# Editing a nanobody against O-acetyl-ADP-ribose deacetylase

The surface this nanobody covers on *Enterobacter cloacae* O-acetyl-ADP-ribose deacetylase is a short strand flanked by helices. The binder's CDR1 and CDR2 loops meet one helix, while CDR3 follows the strand and reaches another. All structures and outcomes here are computed, not measured.

Target sequence: MKPQIDVIHGDITTMHVDVIVNAANPSLMGGGGVDGAIHRAAGPQLLEACKTVRQQQGECPPGHAVITLAGDLPAKAVIHAVGPIWHGGDRHEASILEEAYRNCLRLAADNGYKTMAFPAISTGVYGYPKAAAATIAVDTVYRYLSLKPMPEKVTFVCFDEETLHLYQRLLTQRGQELEI

Starting nanobody: EVQLLESGGGEVQPGGSLRLSCAASGFSVSSAIMSWYRQAPGKQREWVSTILFRGGTFYAESVKGRFTISRDNAKNTLYLQMSSLRAEDTAVYYCAAVRYPGPDDEDFRNSGRVYWGQGTLVTVKP

Co-folded model of the target and the binder:
Amino acid sequence: MKPQIDVIHGDITTMHVDVIVNAANPSLMGGGGVDGAIHRAAGPQLLEACKTVRQQQGECPPGHAVITLAGDLPAKAVIHAVGPIWHGGDRHEASILEEAYRNCLRLAADNGYKTMAFPAISTGVYGYPKAAAATIAVDTVYRYLSLKPMPEKVTFVCFDEETLHLYQRLLTQRGQELEI
Amino acid sequence: EVQLLESGGGEVQPGGSLRLSCAASGFSVSSAIMSWYRQAPGKQREWVSTILFRGGTFYAESVKGRFTISRDNAKNTLYLQMSSLRAEDTAVYYCAAVRYPGPDDEDFRNSGRVYWGQGTLVTVKP
């Protein structure tokens, strides 16, 4: 099965997909960057849903994710995923980041969502090197969609052109390696 | 087994009122975050209103002051009271719930199950 993976330069808060992923912190209480943009666009009901989850389940540790409805966003739901903080690569950061992506895909599939969009996870203030994180993101999503019927399509939404070009190269390389 | 069943839709004149119901089974409405969404023909689904565990309510700007979300825990039912209806309120209205397992349940940290009803049509005549 050929994976359906796109990459765009754009604003994840405007995506018309079943679910978008938020690059959250363990408290789920919002923050800067894409997390702040998602909360602002969704309206206050998103933060209140996150508070309710936090009260019932506690923090969302790195590698884990939780789903909420999307408030005013065009998406039907938001998956709040927590990536690792970069400490040099010898604290299992790669496997934790892979877990975060895999758990987002599983939550989307478990909820019957066909289309989803990802931001870059952990490459902002968390400090994960962009090329290494992008490799993990593309490989994890490509492998998952190759083996599973759902989600059907994933879009990577890049905030800047450096990240866009990186994802484009990785997707082109991955596609060439699978062609005969 | 979780089910959500909407009812109460129908045709109404502009300025009229309707009350939508969403009967829940398989969980308590007081233990979920409950919402109403709507989808007009040819448009994307849009959020209408949400009620939280403790009863806090939120409304889309387009319906604020005209719609009221509520629930009856004894009947395990979510309601949407709609008044001052307009042509742009014509849509299929969907009930949605998000349930989370407690800390004693397996896999609660990678969780959240979203349930949708099948919808009830509201038509506001031109």

Numbering runs sequentially along each chain, without an antibody scheme. Each trial edits the current lead, the best design so far, and is compared with it.

## Trial 1: F58I

Q: Binder F58, in CDR2, rests against target P44, Q45 and E48. What does isoleucine do here?

A: Predicted binding is much stronger, and F58I is carried forward. I58 keeps target Q45 and E48 but leaves P44. A compact side chain may fit this helix better, although contacts also shift elsewhere.

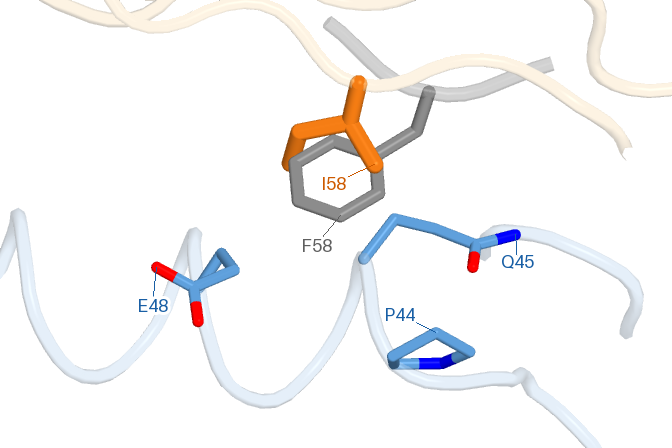
F58I beside target P44, Q45 and E48, with the old side chain gray, the new one orange and target residues blue. Dashes in these pictures mark polar contacts in a single prediction; the description keeps to bonds found in a majority of the models.

## Trial 2: F108R and N110A

Q: In CDR3, binder F108 grazes target Q57, while binder N110 hydrogen-bonds to target H64, N103 and the A65 backbone. How do arginine and alanine compare?

A: The pair is superior by the score and joins the current lead. R108 hydrogen-bonds to the target's Q57 backbone, and A110 sits against target N103 and L107. Binder R109 gains a backbone bond to target A65, suggesting better strand pairing. Neither edit can be credited alone.

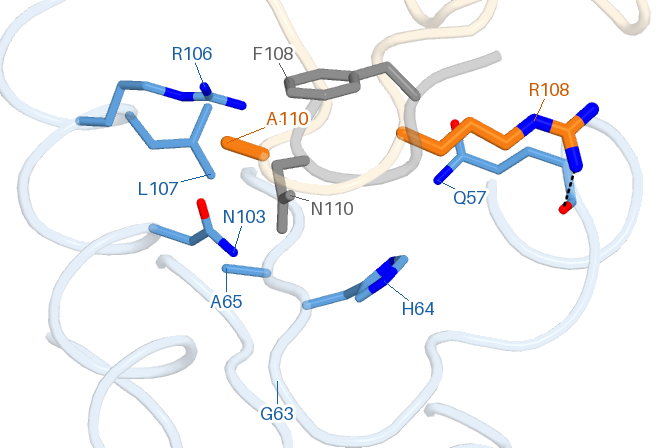
F108R and N110A near target Q57, H64, A65, N103 and L107.

## Trial 3: R108S and G112I

Q: Binder R108 bonds to the target's Q57 backbone, and the backbone of binder G112 bonds to target N111. What follows from serine and isoleucine at these CDR3 positions?

A: The model finds this variant far less likely to bind and cannot place it reliably. Losing arginine's reach or crowding the glycine site could be responsible.

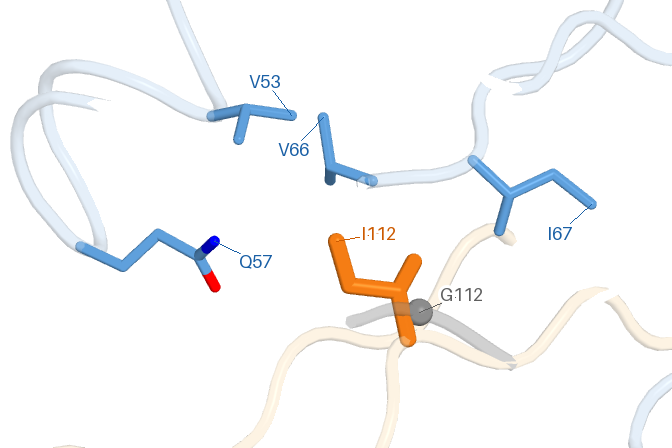
G112I, laid onto the earlier design's pose, with target V53, Q57, V66 and I67.

## Trial 4: G112R

Q: Binder G112 meets target N111 through its backbone. What if it becomes arginine, with no other edit?

A: Predicted binding is much weaker. R112 keeps that bond, touches target L107 and forms a salt bridge with target D110, but binder Y37 and Y100 lose contacts with the target strand. Accommodating a side chain here may disturb the wider fit.

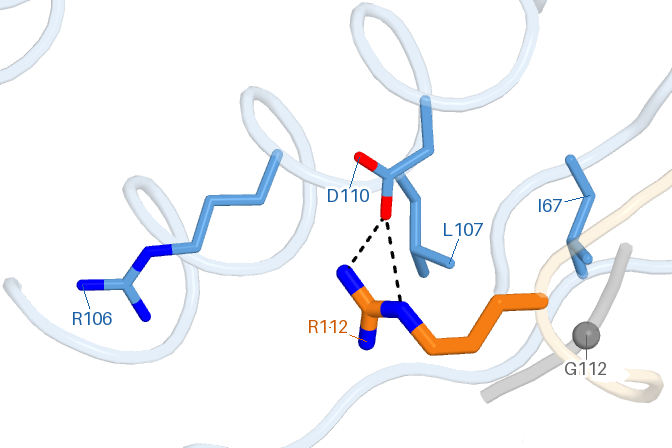
G112R among target I67, R106, L107 and D110.

## Trial 5: S35L

Q: Binder S35, in CDR1, only brushes L69 on the target strand. How does leucine fare?

A: It is far inferior by the score. L35 does pack against target L69, but binder R108 loses its bond to target Q57, and binder V114 its packing against target N111. The added bulk may displace CDR3.

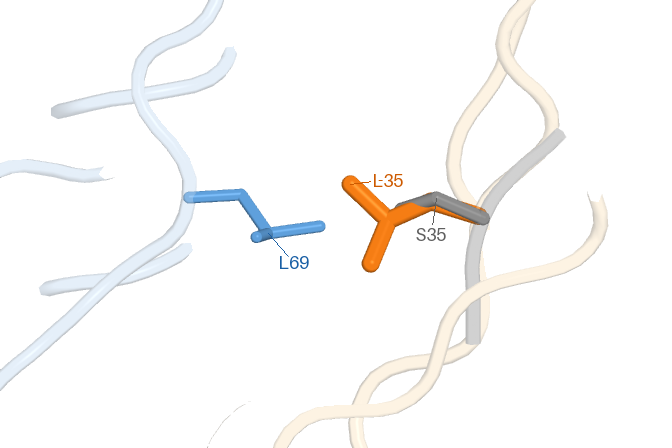
S35L next to target L69.

## Trial 6: I33N

Q: Binder I33, in CDR1, lies against A49 and T52 on a target helix. What happens with asparagine?

A: Binding becomes much less likely, by the model. The nanobody adopts a different pose, with N33 bonding to the backbones of target W86 and Y126. A polar amide probably suits the original, largely nonpolar patch poorly.

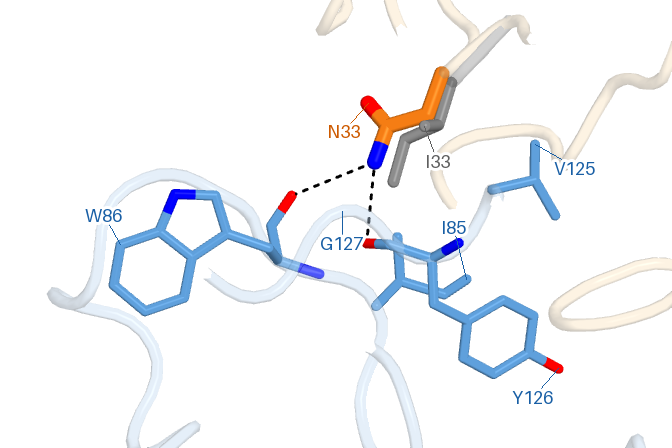
I33N, with the old binder laid onto the new pose, near target W86 and Y126.

## Trial 7: S111R and G112Y

Q: In CDR3, binder S111 pairs with the target backbone at A65 and I67, bonds to Q57 and touches V66. Binder G112 bonds to target N111. What do arginine and tyrosine do?

A: They leave predicted binding far weaker, and no dependable pose emerges. Large side chains may keep the two backbones apart, though the edits' effects cannot be separated.

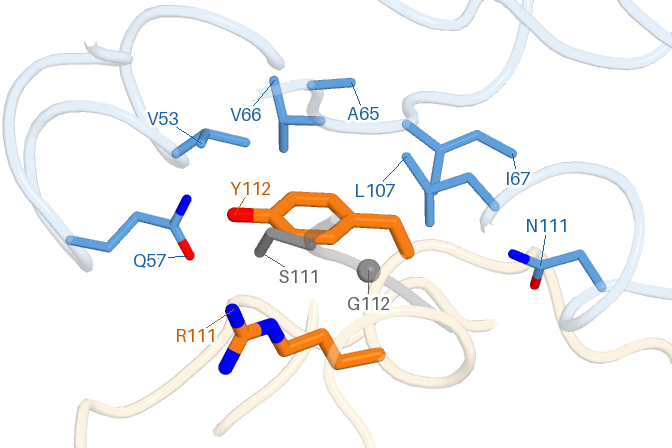
S111R and G112Y, laid onto the earlier design's pose, with target Q57, A65, I67 and N111.

## Trial 8: I33P and A110Y

Q: Binder I33 touches target A49 and T52, and binder A110 touches target N103 and L107. How do proline and tyrosine compare?

A: The score is about level, so the current lead stays. P33 retains target T52 only, while Y110 adds target R106. Both edits may be tolerated, or one may offset the other.

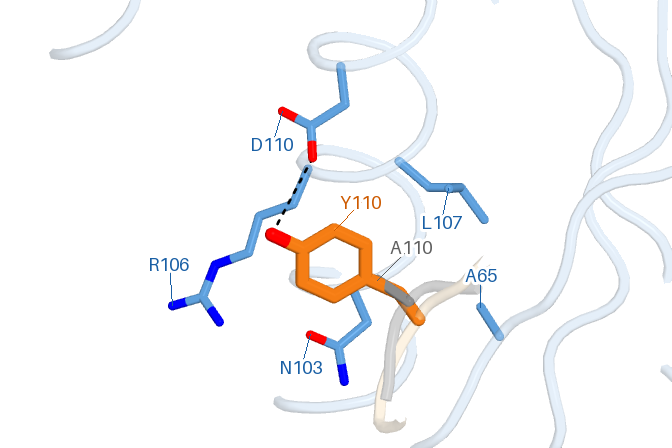
A110Y near target N103, R106 and L107.

## Trial 9: R109E

Q: Binder R109, in CDR3, leans on target H64 and pairs with the target's A65 backbone. What does reversing its charge do?

A: The variant is far inferior by the score. E109 holds no steady target contact, and neighboring binder R108 loses its bond to target Q57. Glutamate appears to unseat this stretch of the loop.

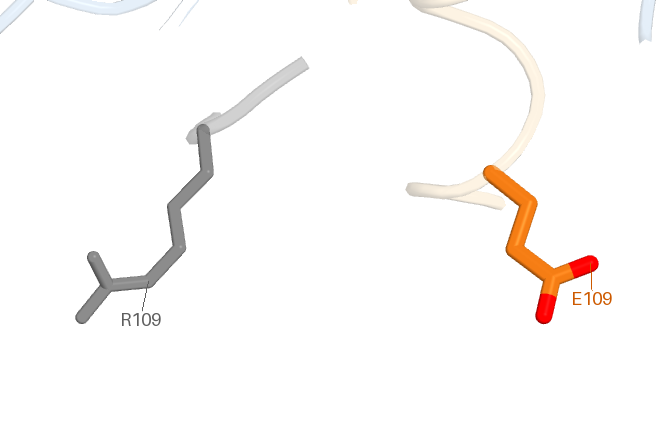
R109E, with the old binder laid onto the new pose and no target residue close enough to draw.

## Trial 10: R113Q

Q: Binder R113, in CDR3, skims target I67, D110 and N111. What changes with glutamine?

A: Predicted binding is essentially unchanged, and R113 stays. Q113 hydrogen-bonds to target N111 and the target's D110 backbone, perhaps merely replacing bonds to water.

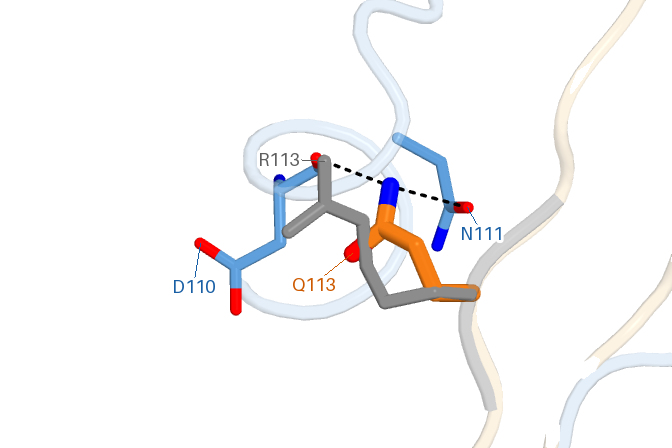
R113Q beside target D110 and N111.

## Trial 11: A110L

Q: Binder A110 sits against N103 and L107 on a target helix. What is the effect of leucine?

A: By the model, the variant is less likely to bind. L110 keeps target L107 and trades N103 for R106. Its branched shape may matter more than its size, since tyrosine is tolerated alongside I33P.

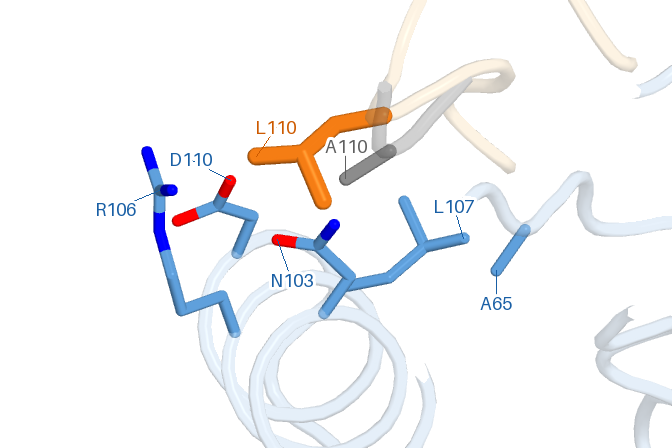
A110L facing target N103, R106 and L107.

## Trial 12: G112L

Q: Binder G112 makes a backbone bond to target N111. How does leucine fare in its place?

A: Predicted binding is much weaker, with no trustworthy pose. Taken with G112R, this suggests the loop needs glycine's small size or backbone freedom.

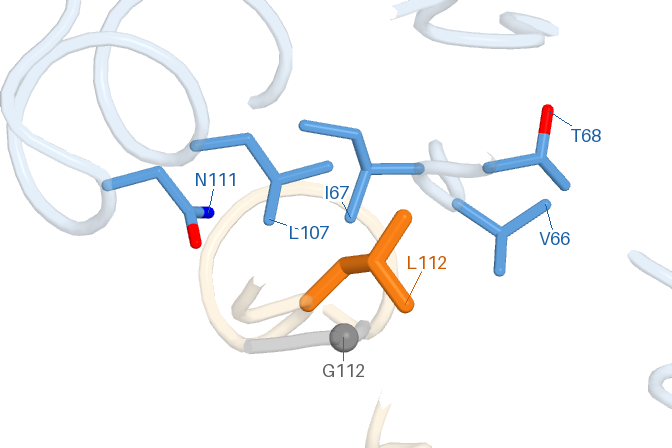
G112L, laid onto the earlier design's pose, with target I67, L107 and N111.

## Trial 13: Y100T and R108L

Q: In CDR3, binder Y100 touches target V53 and V66 and bonds to the I67 backbone. Binder R108 bonds to the target's Q57 backbone. What do threonine and leucine do?

A: By the score, the pair is far inferior. T100 touches target V53 and Q56, while L108 touches target Q57 and makes a backbone bond to H64. Both original hydrogen bonds disappear, and either loss could contribute.

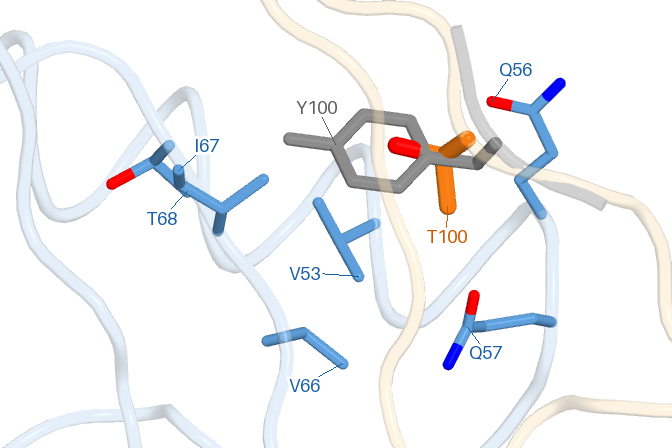
Y100T near target V53, Q56, V66 and I67.

## Trial 14: F53I

Q: Binder F53, in CDR2, covers T52 and Q56 on a target helix. How does isoleucine compare?

A: Predicted binding is stronger, and F53I enters the current lead. I53 keeps both contacts, and binder R54 now reaches target Q55. The smaller side chain may let CDR2 settle closer.

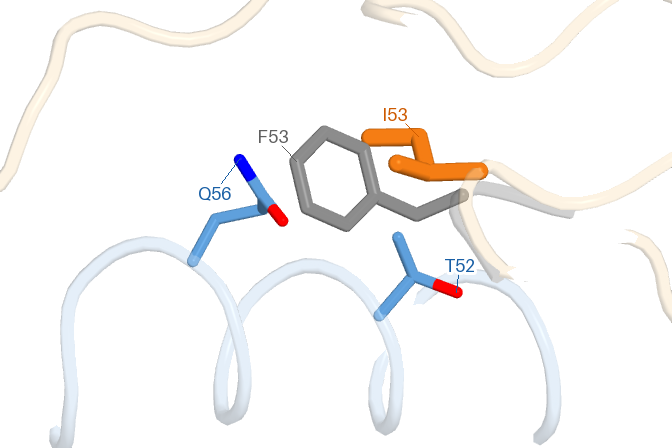
F53I against target T52 and Q56.

## Trial 15: A110L and R113N

Q: Binder A110 meets target N103 and L107, while binder R113 grazes target I67, D110 and N111. What follows from leucine and asparagine together?

A: The model rates binding far less likely. L110 adds target R106, N113 has only faint contacts, and binder R54 leaves target Q55. This trial alone cannot divide the loss between the edits.

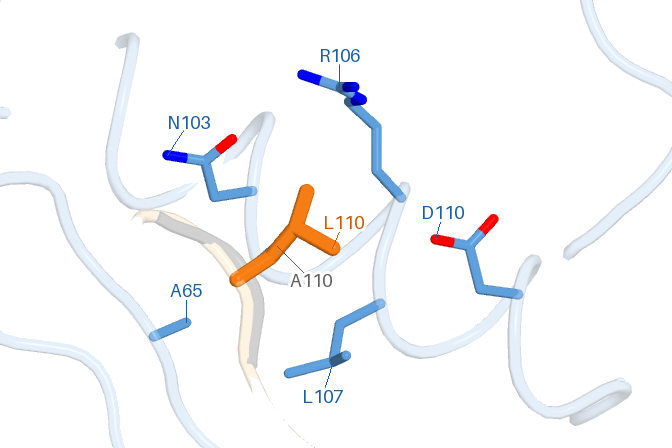
A110L with target N103, R106, L107 and D110.

## Trial 16: R113N

Q: Binder R113 lightly touches target I67, D110 and N111. What does asparagine do on its own?

A: Predicted binding is far weaker, so this edit could account for much of the preceding result. N113 still brushes target I67 and N111. The contacts do not explain so large a drop.

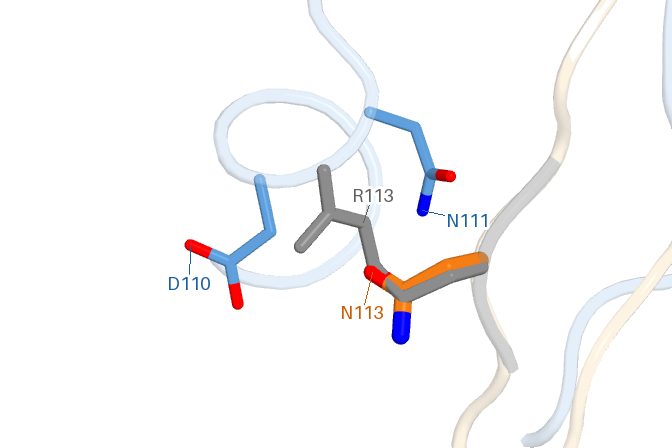
R113N beside target D110 and N111.

## The final design

The best design is that of trial 14, carrying F53I, F58I, F108R and N110A. Its predicted binding is much stronger than the starting nanobody's, and its interface is modelled with confidence.

Final nanobody: EVQLLESGGGEVQPGGSLRLSCAASGFSVSSAIMSWYRQAPGKQREWVSTILIRGGTIYAESVKGRFTISRDNAKNTLYLQMSSLRAEDTAVYYCAAVRYPGPDDEDRRASGRVYWGQGTLVTVKP

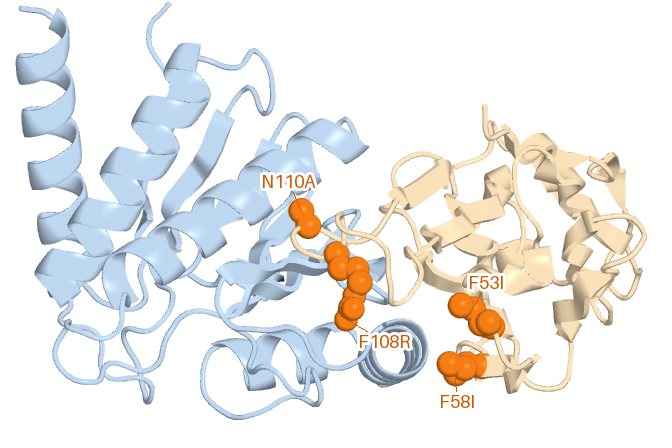
The final complex, with the target pale blue, the binder pale orange and side chains that differ from the start as orange spheres.

## What this target wants from a binder

The predictions favor a CDR3 lying close along the target strand, with binder R109 and S111 pairing backbone to backbone and Y100 reaching the target's I67 backbone. They prefer glycine at binder position 112, and R108 and A110 as a pair. Binder Y37, V98, V114 and W116 surround target L69, though no trial varies them.

Along the target helix from Q45 to Q56, the model favors compact nonpolar side chains, with isoleucine at binder positions 33, 53 and 58.

In the binder, the predictions disfavor bulk at 112, leucine at 35 or 110, glutamate at 109, and asparagine at 33 or 113, although 113 accepts glutamine. An added salt bridge or hydrogen bond does not by itself mean stronger predicted binding.